Q: What surface does this 89-residue minibinder cover on its target, a CENP-V/GFA domain-containing protein from Penicillium?

The target sequence is: MTSGSCACRYITYTTSKPPTYLVNCHCTTCRKQAGAPYQTWASFSADDIRWTTKPTEWRATDTATRSFCPRCGSIITMVLDRDPMSIDVAAGTLAEGETQIPPPSRHIFLQEKASWYHLPEDGAKRWDEWAPGLS

The starting binder is: GKKKHVLTKIIRKALDLLLKIAQKGVDAEEKGDEETIAIYEDPDIRLVLKARAKHARDYLKKSIAQGNNVKEAKKYLSELQKLMKKLGL

The predicted pose of the binder on its target:
Amino acid sequence: MTSGSCACRYITYTTSKPPTYLVNCHCTTCRKQAGAPYQTWASFSADDIRWTTKPTEWRATDTATRSFCPRCGSIITMVLDRDPMSIDVAAGTLAEGETQIPPPSRHIFLQEKASWYHLPEDGAKRWDEWAPGLS
Amino acid sequence: GKKKHVLTKIIRKALDLLLKIAQKGVDAEEKGDEETIAIYEDPDIRLVLKARAKHARDYLKKSIAQGNNVKEAKKYLSELQKLMKKLGL
Repeated sequence: MTSGSCACRYITYTTSKPPTYLVNCHCTTCRKQAGAPYQTWASFSADDIRWTTKPTEWRATDTATRSFCPRCGSIITMVLDRDPMSIDVAAGTLAEGETQIPPPSRHIFLQEKASWYHLPEDGAKRWDEWAPGLS
Repeated sequence: GKKKHVLTKIIRKALDLLLKIAQKGVDAEEKGDEETIAIYEDPDIRLVLKARAKHARDYLKKSIAQGNNVKEAKKYLSELQKLMKKLGL
């Protein structure tokens, strides 16, 4: 069982199971929303997240709904229309010291990577898009 | 009430897409489509597919346990598990 919160702790949640994988998304929307070179998402079954306080949702694109803390601005979730049984949670909101959280397996949307950021040698796969061949 | 696990239009579309993706990998093995086989043997592709299948199975099992769309949910669950087994996932 894992817990998480936004920076100001207004948004809080628990998880019944660890995330299935983590991914670093370099797409323009993720970079701009996070104010960072990429956003690290932790993927869960949608039912594994139990909200004590729900984040505010916004329809970021015609394919995805994102959420954030309305008080501190922390990025909380993303849900894709084509995979509504999964929910991505901003990995930075997860409680520190959780040992069952795996390292990110991939950098995705590298075709949109910030030019000022150099990727580390972290062992993660490097993809120009989400998942070539699975669309 | 409690969270409902029903097979809405959105859920059905997502399940159909997942089954289509899994079936593509199975068909590639049967046809000897080496390019597609290589995609489905990529460890990161397998991780993503395995995760999406797990999330779908979790949903379908709850739908069945709640008595919602039981016949249809069992059909999806059975087909998904069959295809994933063929892929070694």

A: It covers target strand residues T20, Y21, S43 to S45 and S86, the neighboring helical D47, a loop from D81 to M85, and a flank including R106, K125 and L134. The binder's first and third helices supply most of the contacts. Every structure and every effect on binding here comes from a computer model's judgment of the interface, and none is measured.

Q: Each trial mutates the best binder so far, the reference, and is compared with it. What does H5→F/A51→R do to the starting design?

A: It is predicted to diminish binding. Binder F5 still lies against target D47 but cannot make histidine's hydrogen bond, a plausible cost. R51, in the third helix, rests on target T20 and Y21 as alanine does, adding no polar bond. Neither mutation is kept.

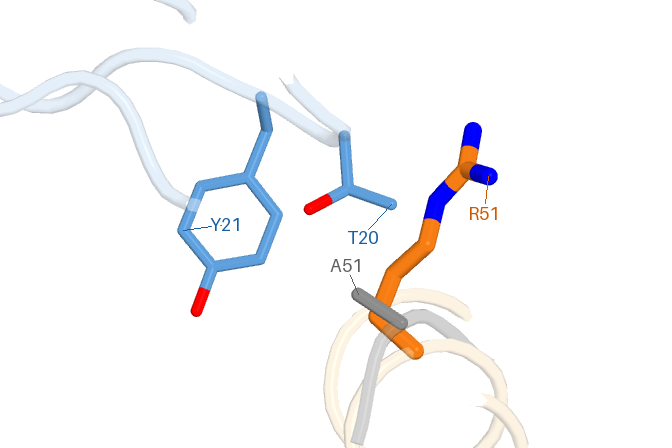
A51→R beside target T20 and Y21, with the old side chain gray, the new one orange and target residues blue. Only one of the repeated predictions is pictured each time, with dashes for its possible hydrogen bonds; the discussion ignores those that don't recur across predictions.

Q: And K24→H/K62→G?

A: Predicted affinity is essentially unchanged, so the reference stays. Either residue at binder position 24 only grazes target G133. Glycine at 62 gives up lysine's contact with target D47, which therefore looks dispensable here.

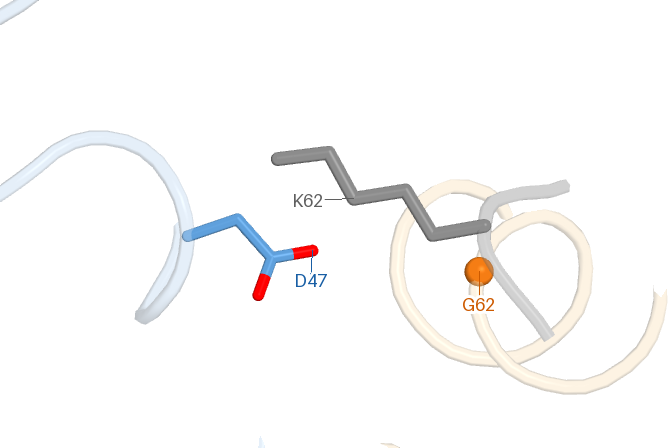
K62→G near target D47.

Q: What comes of L15→Y/Y59→T?

A: Computed binding goes down, and the pair is dropped. Both original residues lean on target M85. Binder T59 still reaches it, but Y15 does not, and I10 and I11 lose their hold on the same loop. Looser hydrophobic packing may be responsible.

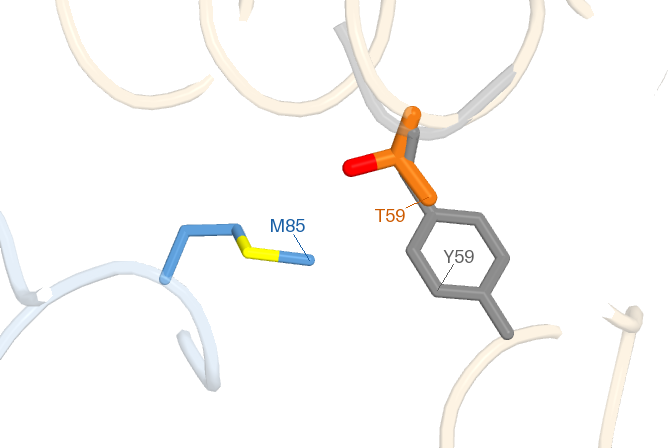
Y59→T beside target M85, with the old binder overlaid on the new pose.

Q: Suppose Y59→T comes in a different pairing, H55→Q/Y59→T.

A: That is predicted to impair binding severely and is discarded. Binder H55 hydrogen-bonds to target T20, S86 and the S45 backbone while nestling against F44. Glutamine trades all this for a touch on target M85, and T59 loses its contact. Since both trials with T59 suffer, the steeper drop suggests, without proving, that position 55 is an anchor.

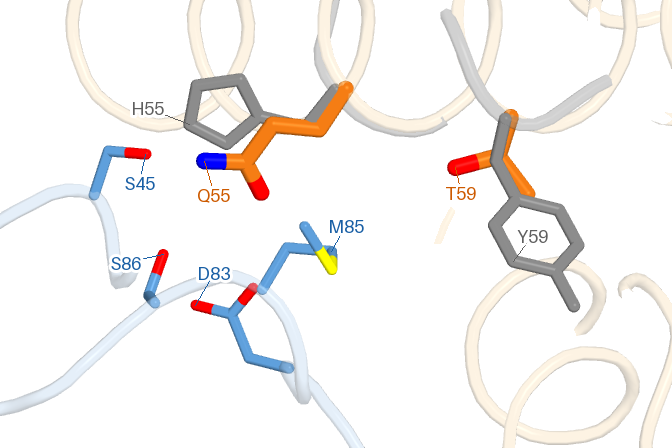
H55→Q/Y59→T among target S45, D83, M85 and S86, with the old binder superimposed on the new pose.

Q: What about I10→N/L17→A in the first helix?

A: Computed binding holds about level, and the reference stands. Binder N10 only brushes target P84, where isoleucine sits snugly, and A17 falls short of target R82. Those hydrophobic contacts seem to matter little, although a new salt bridge from binder D44 to target K125 could be compensating.

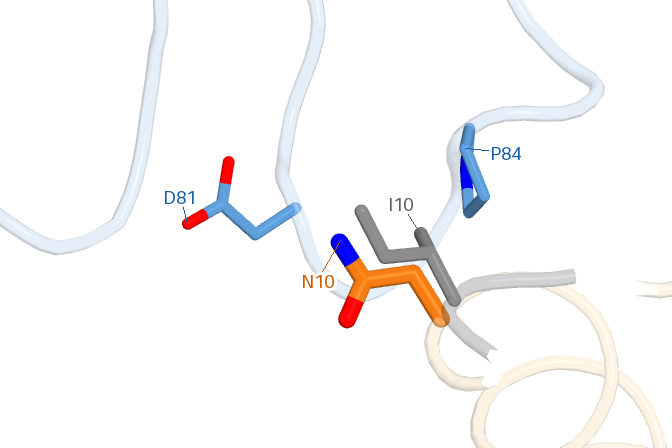
I10→N near target D81 and P84.

Q: How does H5→E/Y40→I/D44→W fare?

A: Predicted affinity is far lower, and the model cannot place the binder reliably. In the reference, which stays, binder H5 bonds to target D47, Y40 touches L134, and D44 lies against R106 and K125. Glutamate may repel D47, and tryptophan removes an acid from a basic patch, but their shares are unknown.

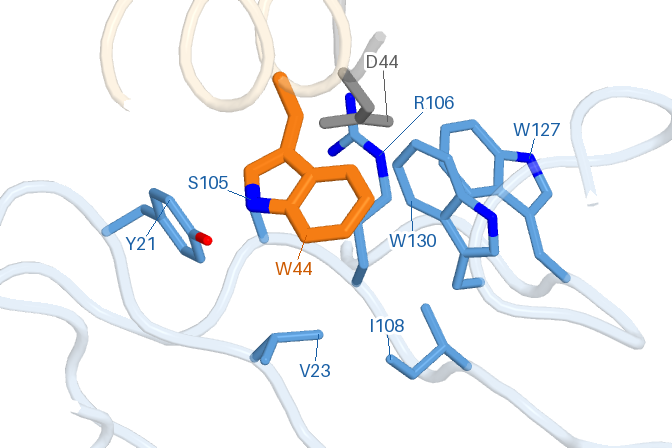
D44→W with target Y21, S105, R106, W127 and W130 among its surroundings.

Q: And D42→G/K62→E?

A: This is expected to hurt badly and is rejected, with no dependable docking position emerging. Glycine is tolerated at binder position 62, so merely losing lysine is an unlikely cause, but an acid might repel target D47. Binder D42 has no lasting target contact, though glycine could loosen its loop.

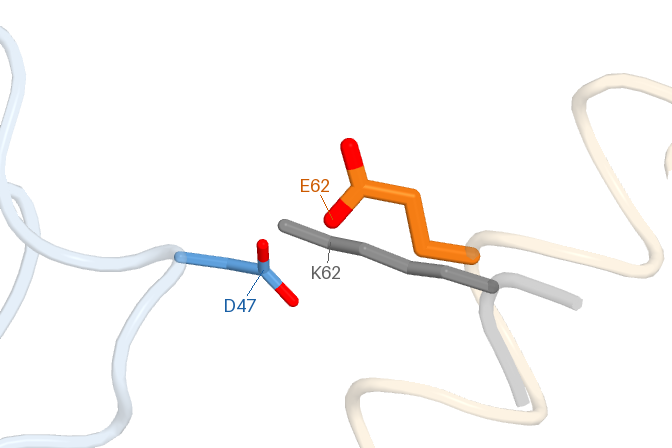
K62→E near target D47, with the variant overlaid on the earlier pose.

Q: What happens with L15→D/L17→S?

A: There is little change in predicted affinity, and the reference is retained. The polar replacements let go of target M85 and nearly release R82. The binder shifts, with its D44 hydrogen-bonding to target W127 and its H55 to the F44 backbone, which may offset the lost packing.

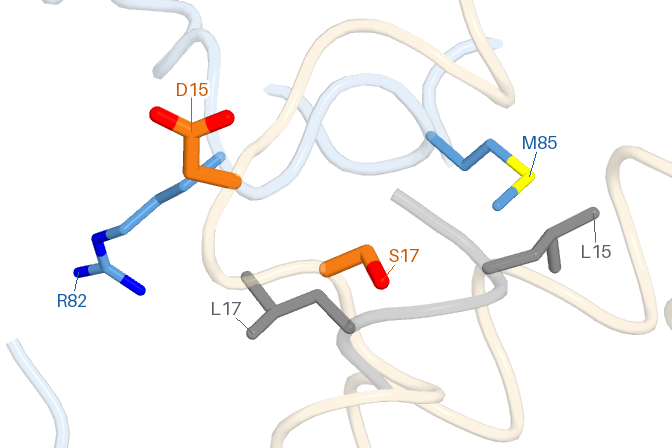
L15→D/L17→S near target M85 and R82.

Q: What about Y40→H/D42→M?

A: Computed binding falls sharply, leaving the binder's placement uncertain, so both are set aside. In the reference, binder Y40 ends the second helix against target L134, while D42 has no persistent partner. Those contacts hardly explain so large a drop; the shape or charge of this turn may matter.

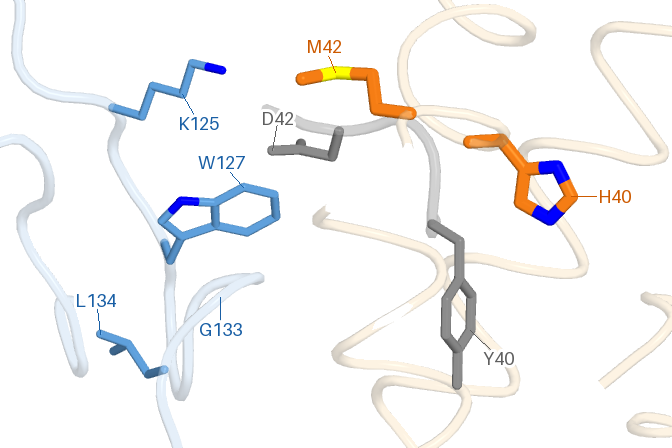
Y40→H/D42→M near target K125, W127, G133 and L134.

Q: And K3→R/I10→R/I45→T?

A: This is predicted to boost binding, and it becomes the reference. Binder K3 scarcely reaches target D47, whereas R3 forms a salt bridge with it and hydrogen-bonds to the A46 backbone. R10 keeps the contact with target P84 and adds a salt bridge to D81. T45 leaves target A131 but stays on L134. Pairing arginines with exposed acids is an appealing explanation, though no mutation is isolated.

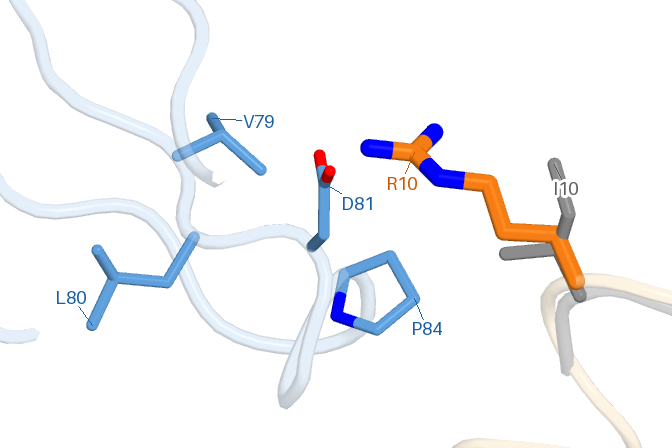
I10→R beside target V79, L80, D81 and P84.

Q: On that new reference, what does L49→I/R52→P do?

A: Predicted binding stays roughly the same, so it is not adopted. Proline removes binder R52's salt bridge to target D83 and hydrogen bond to the L134 backbone, and would ordinarily strain a helix. However, it also takes a positive charge away from target R82, and I49 settles against L134. These effects may cancel.

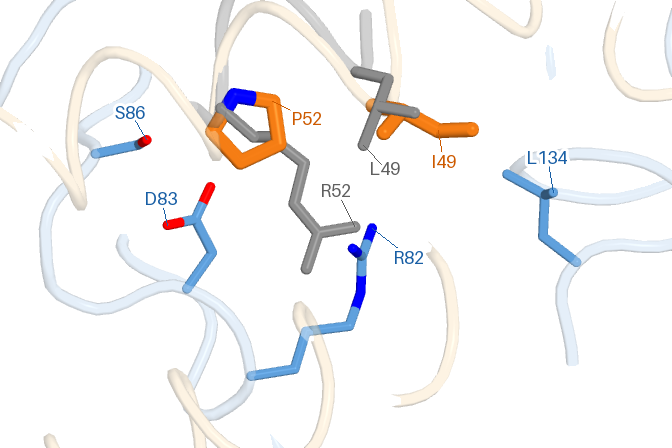
L49→I/R52→P near target R82, D83, S86 and L134.

Q: How about E34→Q/A51→E?

A: Predicted affinity is higher, and both mutations carry forward. Binder E51 gives up alanine's contact with target Y21 but hydrogen-bonds to the T20 hydroxyl, and binder D44 gains a salt bridge to target K125. Position 34, in the second helix, has no regular contact either way, so any contribution from removing its charge would be indirect.

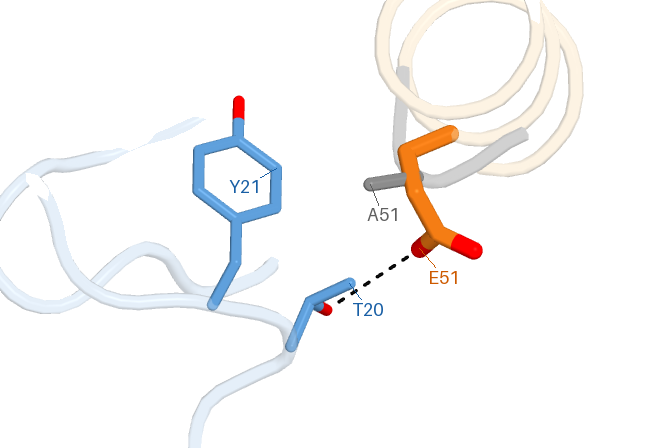
A51→E beside target T20 and Y21.

Q: What follows from A14→W/A56→W?

A: It is predicted to diminish binding greatly, and no trustworthy arrangement of the complex appears. The binder's alanines sit directly against target P84 and M85, where there is probably too little room for tryptophan rings. The reference keeps both alanines.

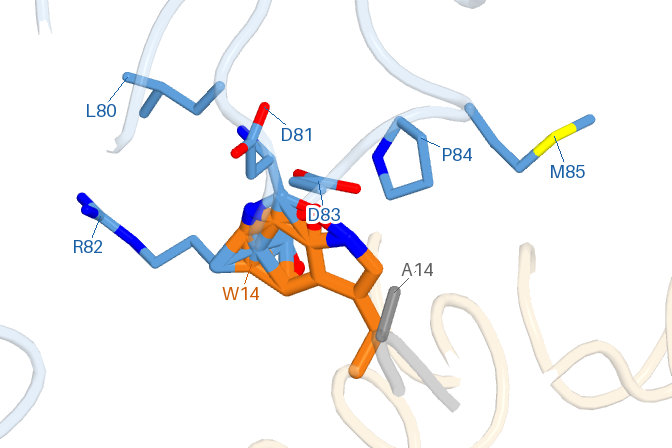
A14→W by the target loop from L80 to M85.

Q: And L15→R/E51→I?

A: Computed binding goes down steeply, and neither is retained. Binder R15 leaves target M85, while I51 touches T20 and Y21 without a hydrogen bond. Binder R3 also loses its bonds to target A46 and D47. Aspartate at 15 gives up M85 at little cost in its own trial, so that loss alone seems insufficient.

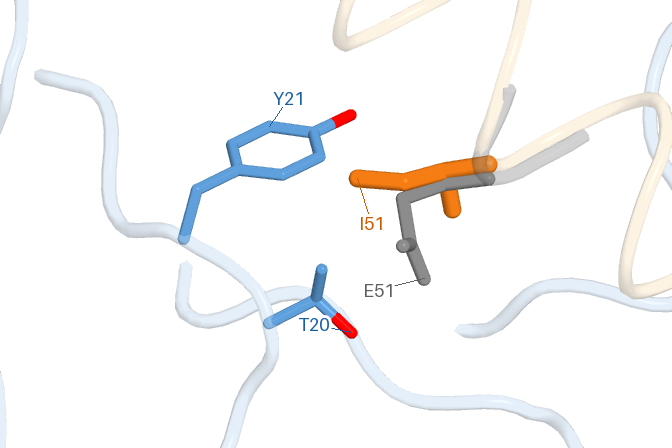
E51→I beside target T20 and Y21.

Q: What does R10→L/D42→S/R52→L do?

A: It is expected to hurt greatly and is dropped, with the binding geometry left unresolved. In this reference, binder R10 lies on target P84, D42 skims K125 and W127, and R52 bonds to the R82 and L134 backbones. Asparagine at 10 and proline at 52 are tolerated elsewhere, so suspicion falls on D42, whose replacement again accompanies an uncertain complex.

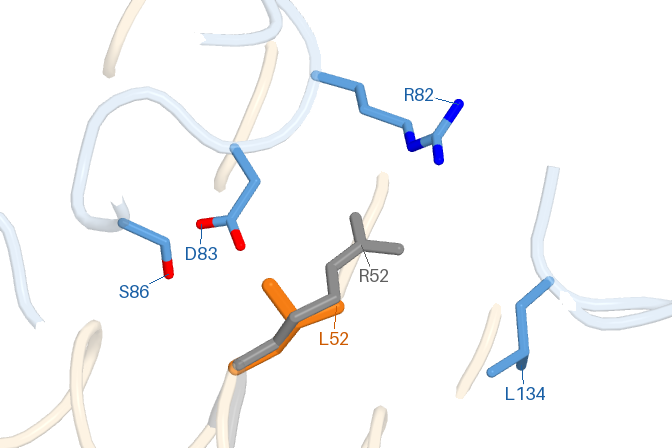
R52→L near target R82, D83, S86 and L134, with the variant superimposed on the earlier pose.

Q: What about A14→W/E51→Y?

A: Predicted affinity is much lower, and the reference is unchanged. Binder W14 spreads across target R82, D83 and P84, while Y51 touches T20 without bonding to it. Binder R3 and H5 both lose their bonds to target D47, suggesting that the added bulk pries that end away.

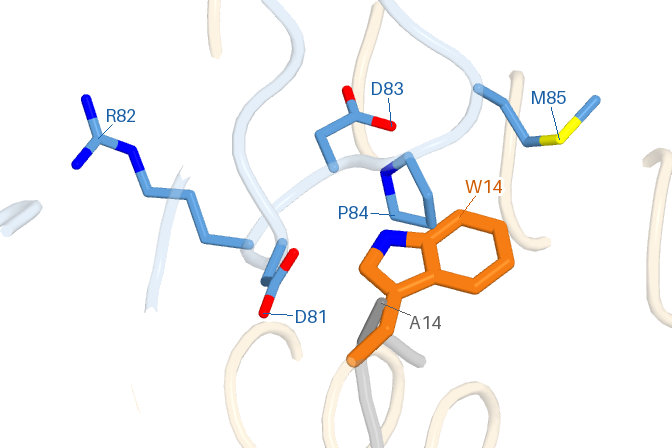
A14→W against target D81, R82, D83, P84 and M85.

Q: And E51→A/H55→R?

A: This is predicted to improve binding and becomes the reference. Binder H55 has been hydrogen-bonding to target S86 and touching S45 and M85. Arginine's longer reach and guanidinium group provide hydrogen bonds to target T20, S86, and both the side chain and backbone of S43, while it lies along F44 and S45. Binder position 51 returns to alanine and loses its T20 bond, so R55 is the likelier contributor, perhaps helped by the freed space.

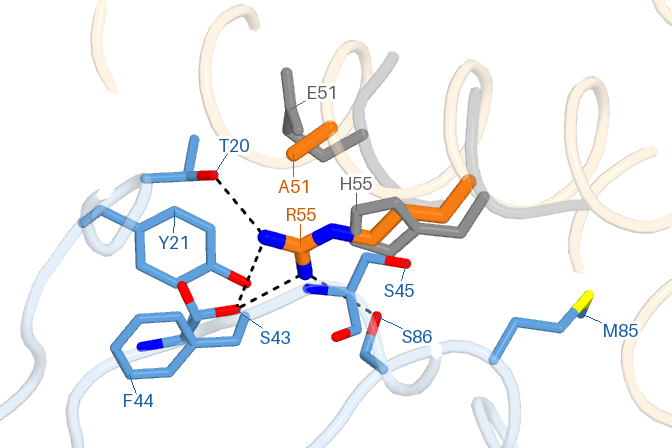
E51→A/H55→R among target T20, Y21, S43, F44, S45, M85 and S86.

Q: What comes of L17→D/R55→T?

A: It is predicted to impair binding and is not kept. Binder T55 touches target S45 and M85 but makes none of arginine's hydrogen bonds, and D17 leaves target R82. Alanine and serine at 17 are tolerated in other pairings, which points toward the shortened side chain at 55.

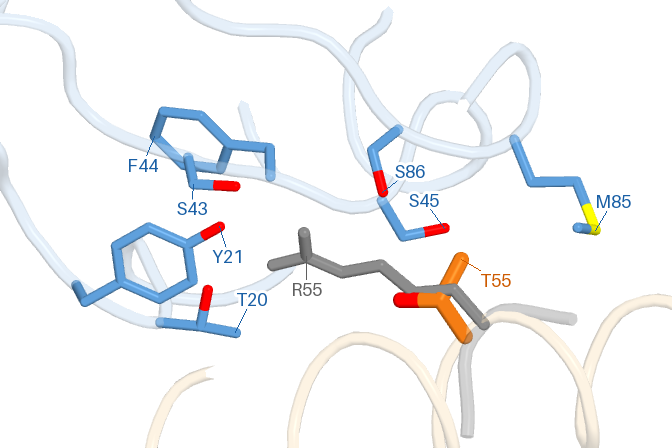
R55→T among target T20, Y21, S43, F44, S45, M85 and S86.

Q: And R3→N/L17→I?

A: Computed binding hardly moves, so the reference stays. Binder I17 meets target R82 just as leucine does. N3 loses the salt bridge to target D47 and the contact with A46, suggesting that arginine is not essential there.

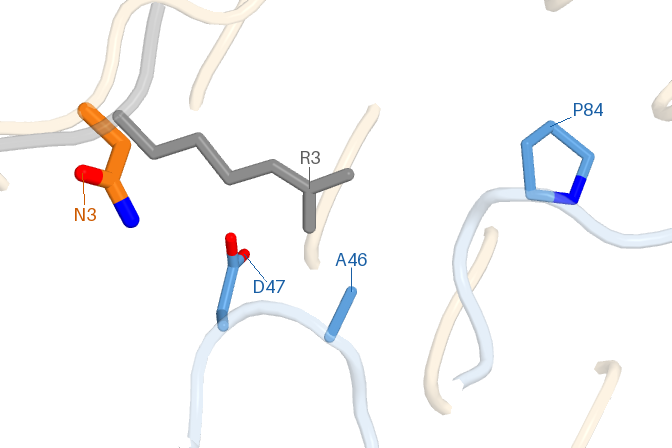
R3→N near target A46, D47 and P84.

Q: Which design is best overall?

A: The one carrying K3→R/I10→R/E34→Q/I45→T/H55→R, with position 51 back at alanine. Its predicted affinity is far higher than the starting design's, and its interface is modelled with confidence.

Its sequence is: GKRKHVLTKRIRKALDLLLKIAQKGVDAEEKGDQETIAIYEDPDTRLVLKARAKRARDYLKKSIAQGNNVKEAKKYLSELQKLMKKLGL

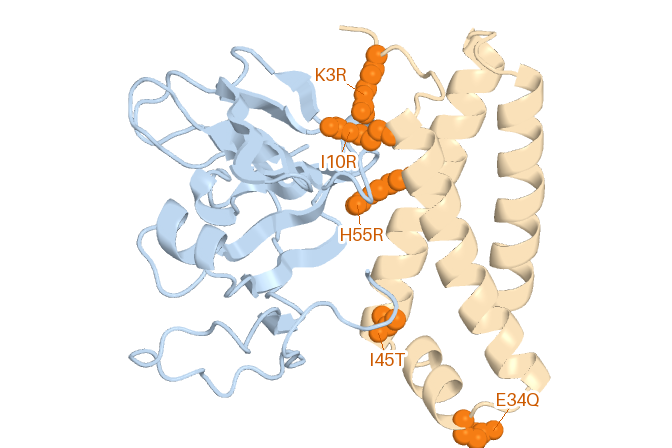
The whole final complex, with the target pale blue, the binder pale orange and side chains that differ from the start as orange spheres.

Q: What does this target want from a binder?

A: The predictions favor a long hydrogen-bond donor at binder position 55, reaching target T20, S43 and S86. Arginine features in the best design and histidine serves, whereas glutamine and threonine accompany losses. Beside it, position 51 suits alanine, or glutamate when 55 is histidine.

Around target P84 and M85, they favor small residues at binder positions 14 and 56, with Y59 retained. They also favor matched charges: binder R10 facing target D81, and binder D42 and D44 facing target K125 and R106. Target D47 suits hydrogen-bonding or basic partners such as binder R3, H5 and K62, although 3 and 62 tolerate some change, as does 17.

The things to avoid are tryptophan against the target's P84 loop, acids facing its D47, and replacing binder D42. Because the mutations always come in groups, each of these preferences remains an inference.